Client: The target is tuliposide A-converting enzyme b2, amyloplastic, from Tulipa gesneriana: ALDDEIELDLSPFLIIYKDGRIERLKGTTVIPACPEVATKDVIIDPATGVSVRLYLPNVVDLPSKKLPVLVYFHGGGFVIENTGSPNYHNYLTLLAAKSGLLIVSVNYRLAPEHPIPASFDDCMAGFNWVVSHSAGPAPEPWLARHGDLTQILISGDSAGGTVTHYVLLRADAGVIEGAALVHPYFLGSKRLENQTEEDFEFHEKLWRLSTPDTEGLDDPLINPLAPGAPSLAGLKCKRAVVFVAELDFLVERGRMYYDALVKSGWGGEAELVHQKGVGHVFHLSDYSGDVSVDMMAKMVAFLRGE

The starting minibinder is: SIEELMERIIQLMQIVEDLRVVIYRMIREAEKASKGGDDEFAKRILKILEELFELNKELYQILKEIQAELPRQQ

Predicted complex (target, then binder):
């Protein structure tokens, strides 16, 4: 029976079998990039195969001025999704059109085939690849021609929010203008009041699958507020916004992150957007609801500095 | 158009993935029932669901192959 073959059940994401086989139940579909509709894939590291997907704003009048650049890190618990996942491709196409930013989404390697920190390393590589276009050879024509590398923002949802925090601690000062952490995937060893035991155990198993050398849920990579974690005063951006969703398992740790950032002595400006009546990453599947429309407006205003 | 066909194939692939998750949940429920004393009926249902799970994965693979054969650079 199937139960006898299963080593680790992390549905709806994936199943690990006793023979070592990895089966993803979802998050594997890819929309191909299409330059005629302003999306393009670029391999940035042939040795690992790490790539990015670029999105130019698909608007009637592309401005002659160079565009601010958003480096984006997708979610999926570090174990599913890709830059061509329908939800991410469609969301980022819309975001580029509405914001007027050039978007660079990083197609990082997934756990468990590539244990953490592989995904974090890949996202740093993607970020650094974008930054490198400002000071040396600019091999990617869309960035060279259209990117204003004095105006770089970063963002990510869920696991991508975790990565966004990671990059903010390690970037050179003065490079990142702003960061948007959307429903960030932060954990901790204490189960919070809003968290069921079942969901808590799911996320612990997922983290340990992704990061076999981890000491647990107070690893600073997944809990930026853990004892021994770097101070939030060290975040390398001028402006930050944290989105949290009321019905999200992660809501309280996202709020705790915001509160800690404000109290840290960090010199930038922080904003918290608390979204009522919605769940984890609702905006990736619903573009028309009132909360989705409000979120898009706030995200666009944030990215444009308005 | 080719663009519309591509969109439909991607939509089907997403539906097949969603269905896979539902089939998997049903398998896990049937396994629980098999242990709870409804052994023979649950075993028959479980066998059907496991076959459906495999057919779902085969369908996804066919859709993926069709997607790969569609012209995108034309």

Consultant: Every structure and outcome here is computed, with no experimental confirmation.

Client: Should K35E+F53L be considered a gain-of-binding variant?

Consultant: No, it is predicted to lose heavily, with no reliable placement on the target. In the starting design, our reference, binder Lys35 forms a salt bridge with target Asp3, and binder Phe53 rests against target Glu23 and Leu25. Glutamate could repel Asp3, while leucine offers less surface than the ring.

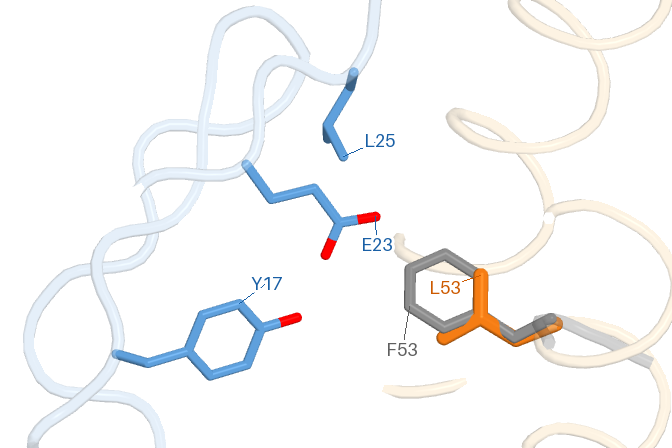
F53L is shown near target Tyr17, Glu23 and Leu25, with the old side chain gray, the new one orange and target residues blue. Dashes in these pictures mark polar contacts in a single prediction; the text counts only contacts that most of the models share.

Client: What is the outlook for complex formation with E17L+R20K?

Consultant: It is predicted to be strongly disfavoured, with no dependable pose. Binder Glu17 hydrogen-bonds to target Thr28 and Thr29, which a leucine side chain cannot do. Binder Arg20 bonds to the backbone of target Arg24 and Leu25; lysine keeps the charge but has fewer donors.

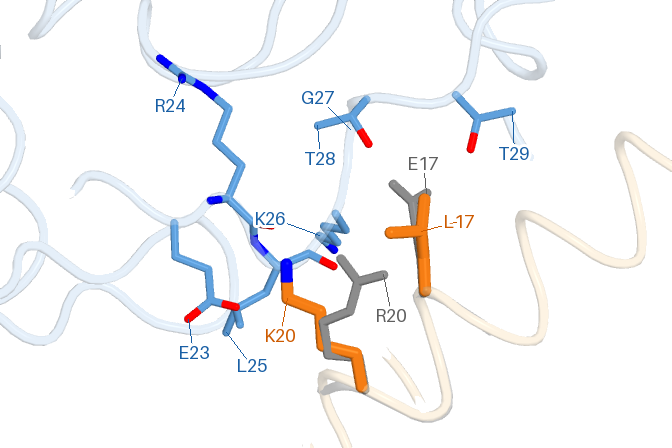
E17L+R20K is laid onto the reference pose beside target residues Glu23 through Thr29.

Client: Would K35Y+K57S+R72S be a stronger or weaker candidate?

Consultant: Far weaker in the prediction, which finds no convincing complex. Binder Arg72 only grazes the target, so the likelier cost is removing the salt bridges from binder Lys35 and Lys57 to target Asp3 and Glu23.

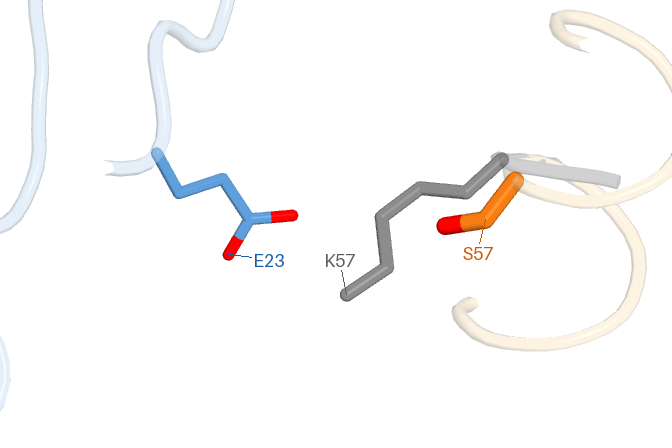
K57S is overlaid on the reference pose near target Glu23.

Client: If the binder carried M13W+E17H+R28K, would binding get stronger?

Consultant: No, it is expected to weaken greatly, and its placement is uncertain. Tryptophan may crowd target Thr29, where binder Met13 sits, and histidine may not reproduce binder Glu17's hydrogen bonds. Lysine may also struggle to bridge both target Asp3 and Asp9 as binder Arg28 does.

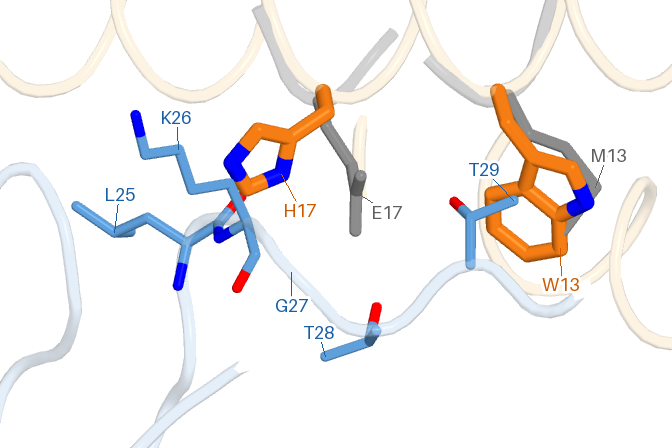
E17H and M13W are laid onto the reference pose beside target Leu25 through Thr29.

Client: Does M6I+R28V+R72E count as a gain of binding?

Consultant: No, it loses predicted binding. Binder Val28 merely brushes target Asp9, and the likely cost is the loss of both arginine salt bridges. Binder positions 6 and 72 lose their faint contacts, and Met13 leaves target Thr29, although binder Gln73 gains target Cys34.

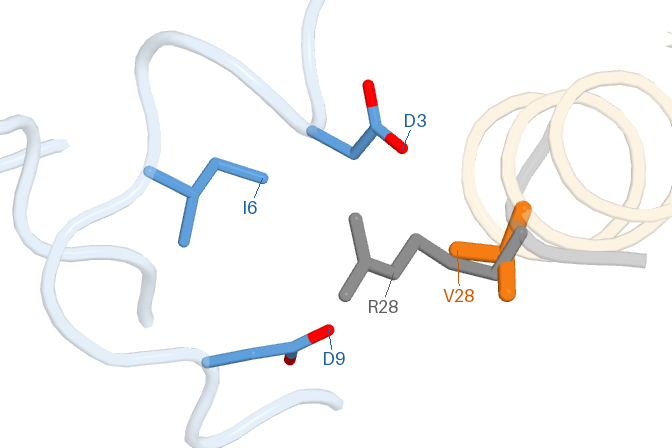
R28V is shown with target Asp3, Ile6 and Asp9.

Client: How would E3W+K57R affect complex formation?

Consultant: It is predicted to be favoured, making this the reference. Binder Arg57 keeps the salt bridge to target Glu23 and adds a hydrogen bond to target Tyr17, despite approaching the positive target Arg21. Binder position 3 makes no steady contact before or after, so arginine's reach is a plausible explanation, though untested alone.

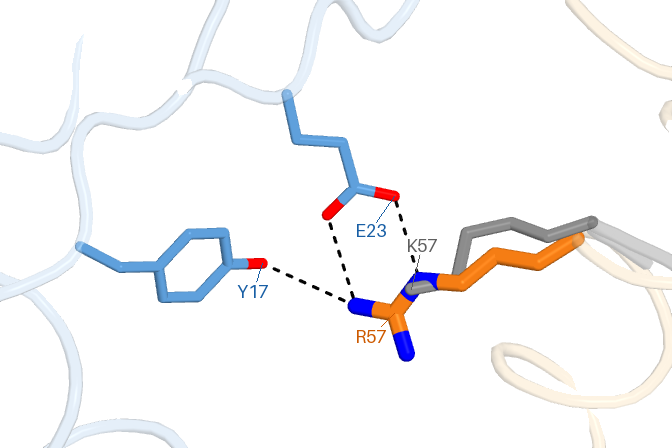
K57R is shown with target Tyr17 and Glu23.

Client: Is I10T+Y24F a stronger or weaker candidate?

Consultant: Stronger, the prediction suggests, and both mutations carry forward. Binder Phe24 gives up tyrosine's hydrogen bond to target Asp9 and its contact with Leu2, but still nestles among target Ile6, Asp9, Ser11, Ile15 and Leu25. That partly greasy patch may suit a plain ring. Binder Thr10 keeps touching target Ile31, while binder Arg28 and Gln67 gain target Ile6 and Pro32, respectively.

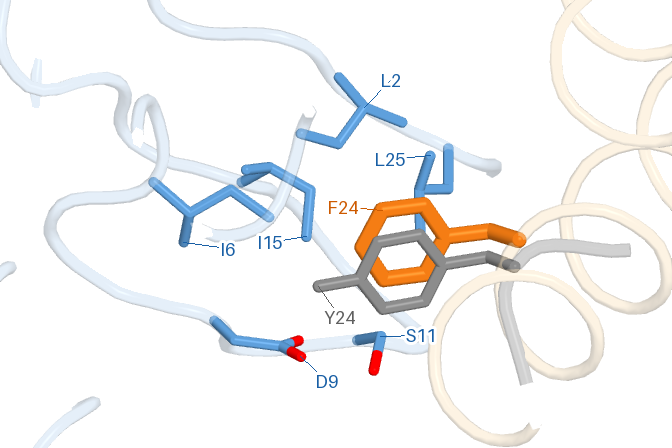
Y24F is shown among target Leu2, Ile6, Asp9, Ser11, Ile15 and Leu25.

Client: With M6I+Q14E+E31G, would binding strengthen?

Consultant: Yes, it is predicted to, and this becomes the reference. Binder Glu31 bonds to target Asp3's backbone but puts two negative charges close together; glycine gives up the bond and may relieve the repulsion. Binder Arg28 now bonds to that backbone, and Arg20 gains a bond to target Leu25's. Binder Ile6 keeps methionine's contact with target Pro32, while binder Glu14 and Thr10 settle against target Pro86. No single mutation can take the credit.

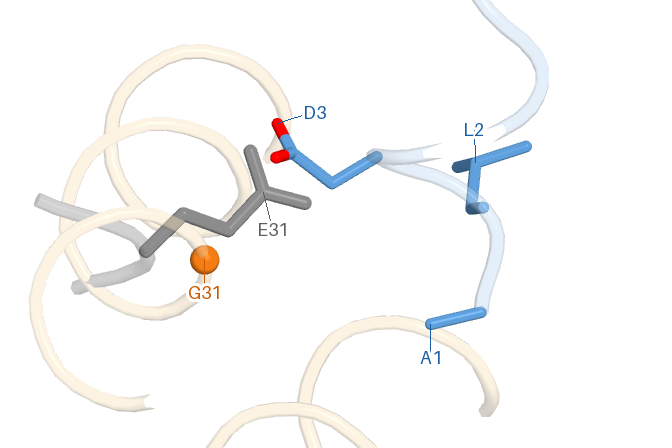
E31G is shown beside target Ala1, Leu2 and Asp3.

Client: Is F24I+G31M a gain-of-binding variant?

Consultant: No, the predicted loss is large. Binder Ile24 retains target Ile15 and Leu25 but loses Ile6, Asp9 and Ser11, suggesting that a branched side chain cannot cover the ring's patch. Binder Met31 adds contact with target Leu2 and Asp3, yet binder Glu17 and Arg28 lose bonds to the target backbone, and binder Val21 leaves target Leu25.

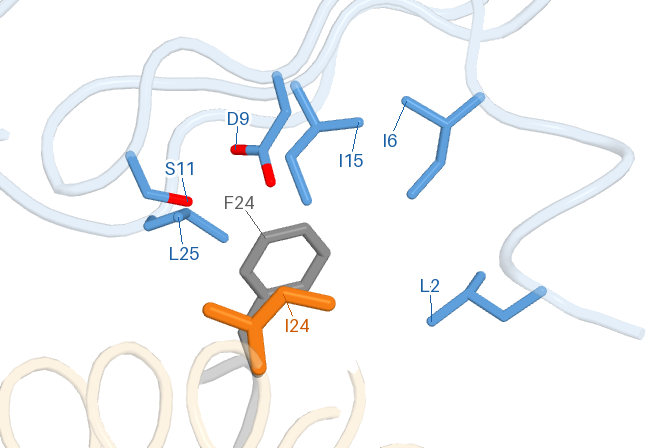
F24I is shown among target Leu2, Ile6, Asp9, Ser11, Ile15 and Leu25.

Client: What do you predict for complex formation with E17Y+R20E?

Consultant: It is strongly disfavoured in the prediction, with no settled arrangement. Tyrosine probably fits poorly where binder Glu17 bonds to target Gly27, Thr28 and Thr29. Glutamate cannot replace binder Arg20 as a hydrogen-bond donor to target Leu25's backbone.

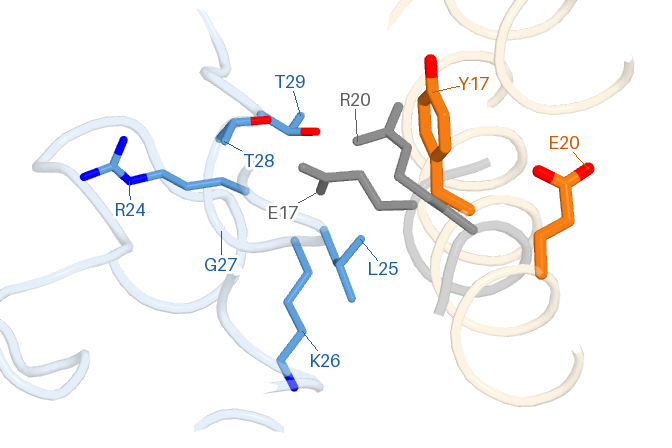
E17Y+R20E is laid onto the reference pose along target Arg24 through Thr29.

Client: Would T10I+R20L+F24M make a stronger or weaker candidate?

Consultant: Much weaker, by prediction, and it lacks a trustworthy pose. Binder Ile10 is compatible with the earlier complexes, so suspicion falls on the other mutations. Leucine cannot make binder Arg20's bond to the target backbone, and methionine lacks the flat face that binder Phe24 presents to target Ile6, Ile15 and Leu25.

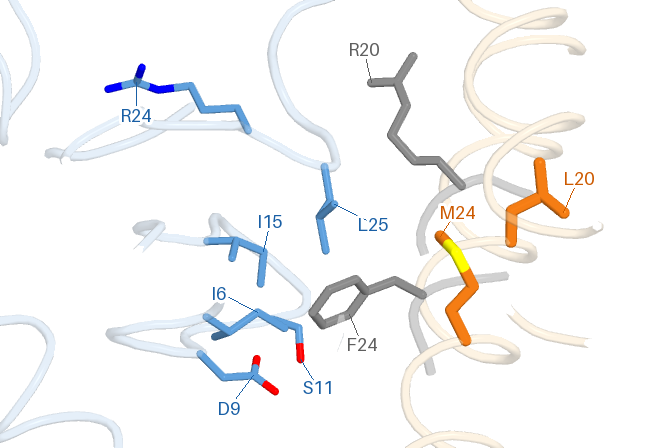
F24M and R20L are overlaid on the reference pose near target Ile6, Asp9, Ser11, Ile15, Arg24 and Leu25.

Client: If the binder carried R20E+I27S+E50D, would it bind more strongly?

Consultant: No, modelled binding falls sharply, and the docking is unreliable. Besides losing Arg20, the binder shortens Ile27 and Glu50, which both touch target Leu2. Serine offers little hydrophobic surface, and aspartate may not reach the Leu2 backbone to which Glu50 bonds.

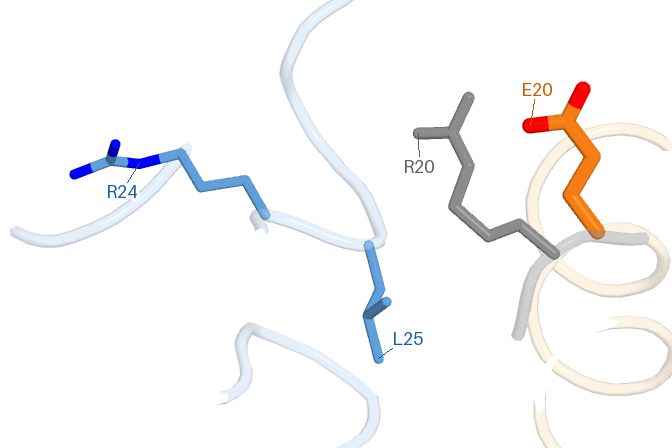
R20E is shown with target Arg24 and Leu25.

Client: Should W3Q+T10V+F24Y be considered a gain of binding?

Consultant: No, predicted binding declines. In the reference, binder Trp3 lies against target Ala33 and Cys34, contacts that glutamine loses. Binder Val10 keeps target Ile31 but loses Pro86. Binder Tyr24 regains target Leu2 and the bond to Asp9, while binder Arg28 loses target Ile6 and the Asp3 backbone, and binder Met13 leaves target Thr29. The hydroxyl may disturb Arg28, though its effect is not isolated.

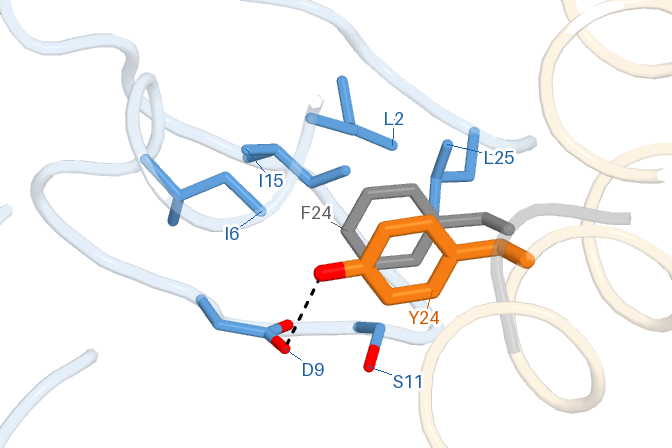
F24Y is shown among target Leu2, Ile6, Asp9, Ser11, Ile15 and Leu25.

Client: How would complex formation fare with R28K+Y60P+Q67K?

Consultant: It is predicted to be heavily disfavoured, with no credible pose. Lysine may not sustain binder Arg28's network with target Asp3 and Asp9. Proline removes binder Tyr60's hydrogen bonds to target Thr28 and Thr29 and could kink the second helix. Binder Gln67's bond to target Val30's backbone is also at risk.

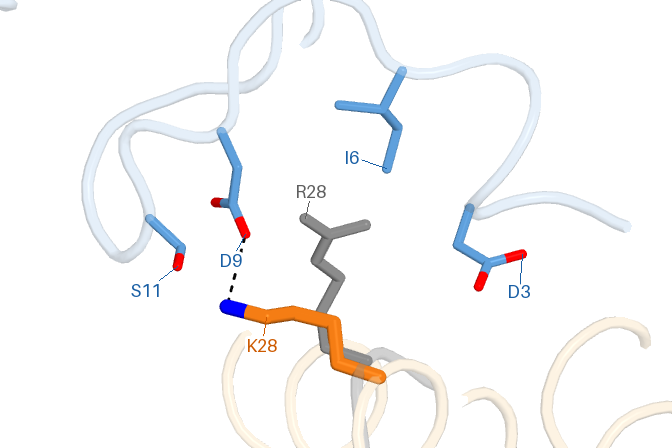
R28K is shown with target Asp3, Ile6, Asp9 and Ser11.

Client: Which design is best overall?

Consultant: The one carrying E3W+M6I+I10T+Q14E+Y24F+E31G+K57R, which has a confidently modelled interface and far better predicted binding than the start: SIWELIERITQLMEIVEDLRVVIFRMIREAGKASKGGDDEFAKRILKILEELFELNRELYQILKEIQAELPRQQ

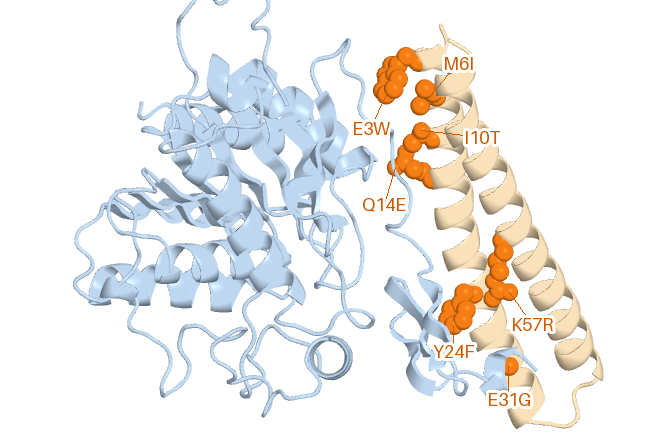
The final complex shows the target in pale blue, the binder in pale orange and the mutated side chains as orange spheres.

Client: What does this target want from a binder?

Consultant: The predictions favour hydrogen-bonding partners for the target's Leu25 to Val30 loop, supplied by binder Glu17, Arg20, Tyr60 and Gln67. They favour positive side chains facing target acids: binder Arg28 at Asp3 and Asp9, Lys35 at Asp3 and Asp4, and Arg57 at Glu23.

Hydrophobic cover comes from an aromatic ring at binder position 24, preferably phenylalanine, over target Ile6, Ile15 and Leu25, with binder Ile27 and Phe53 against target Leu2. Further along, binder Trp3, Ile6 and Thr10 line target Ile31 to Cys34.

Because mutations come in groups, individual preferences remain inferences. Still, the predictions argue against replacing binder Glu17, Arg20 or Arg28, even with lysine for arginine, against losing the ring at position 24, and against placing acids near target Asp3.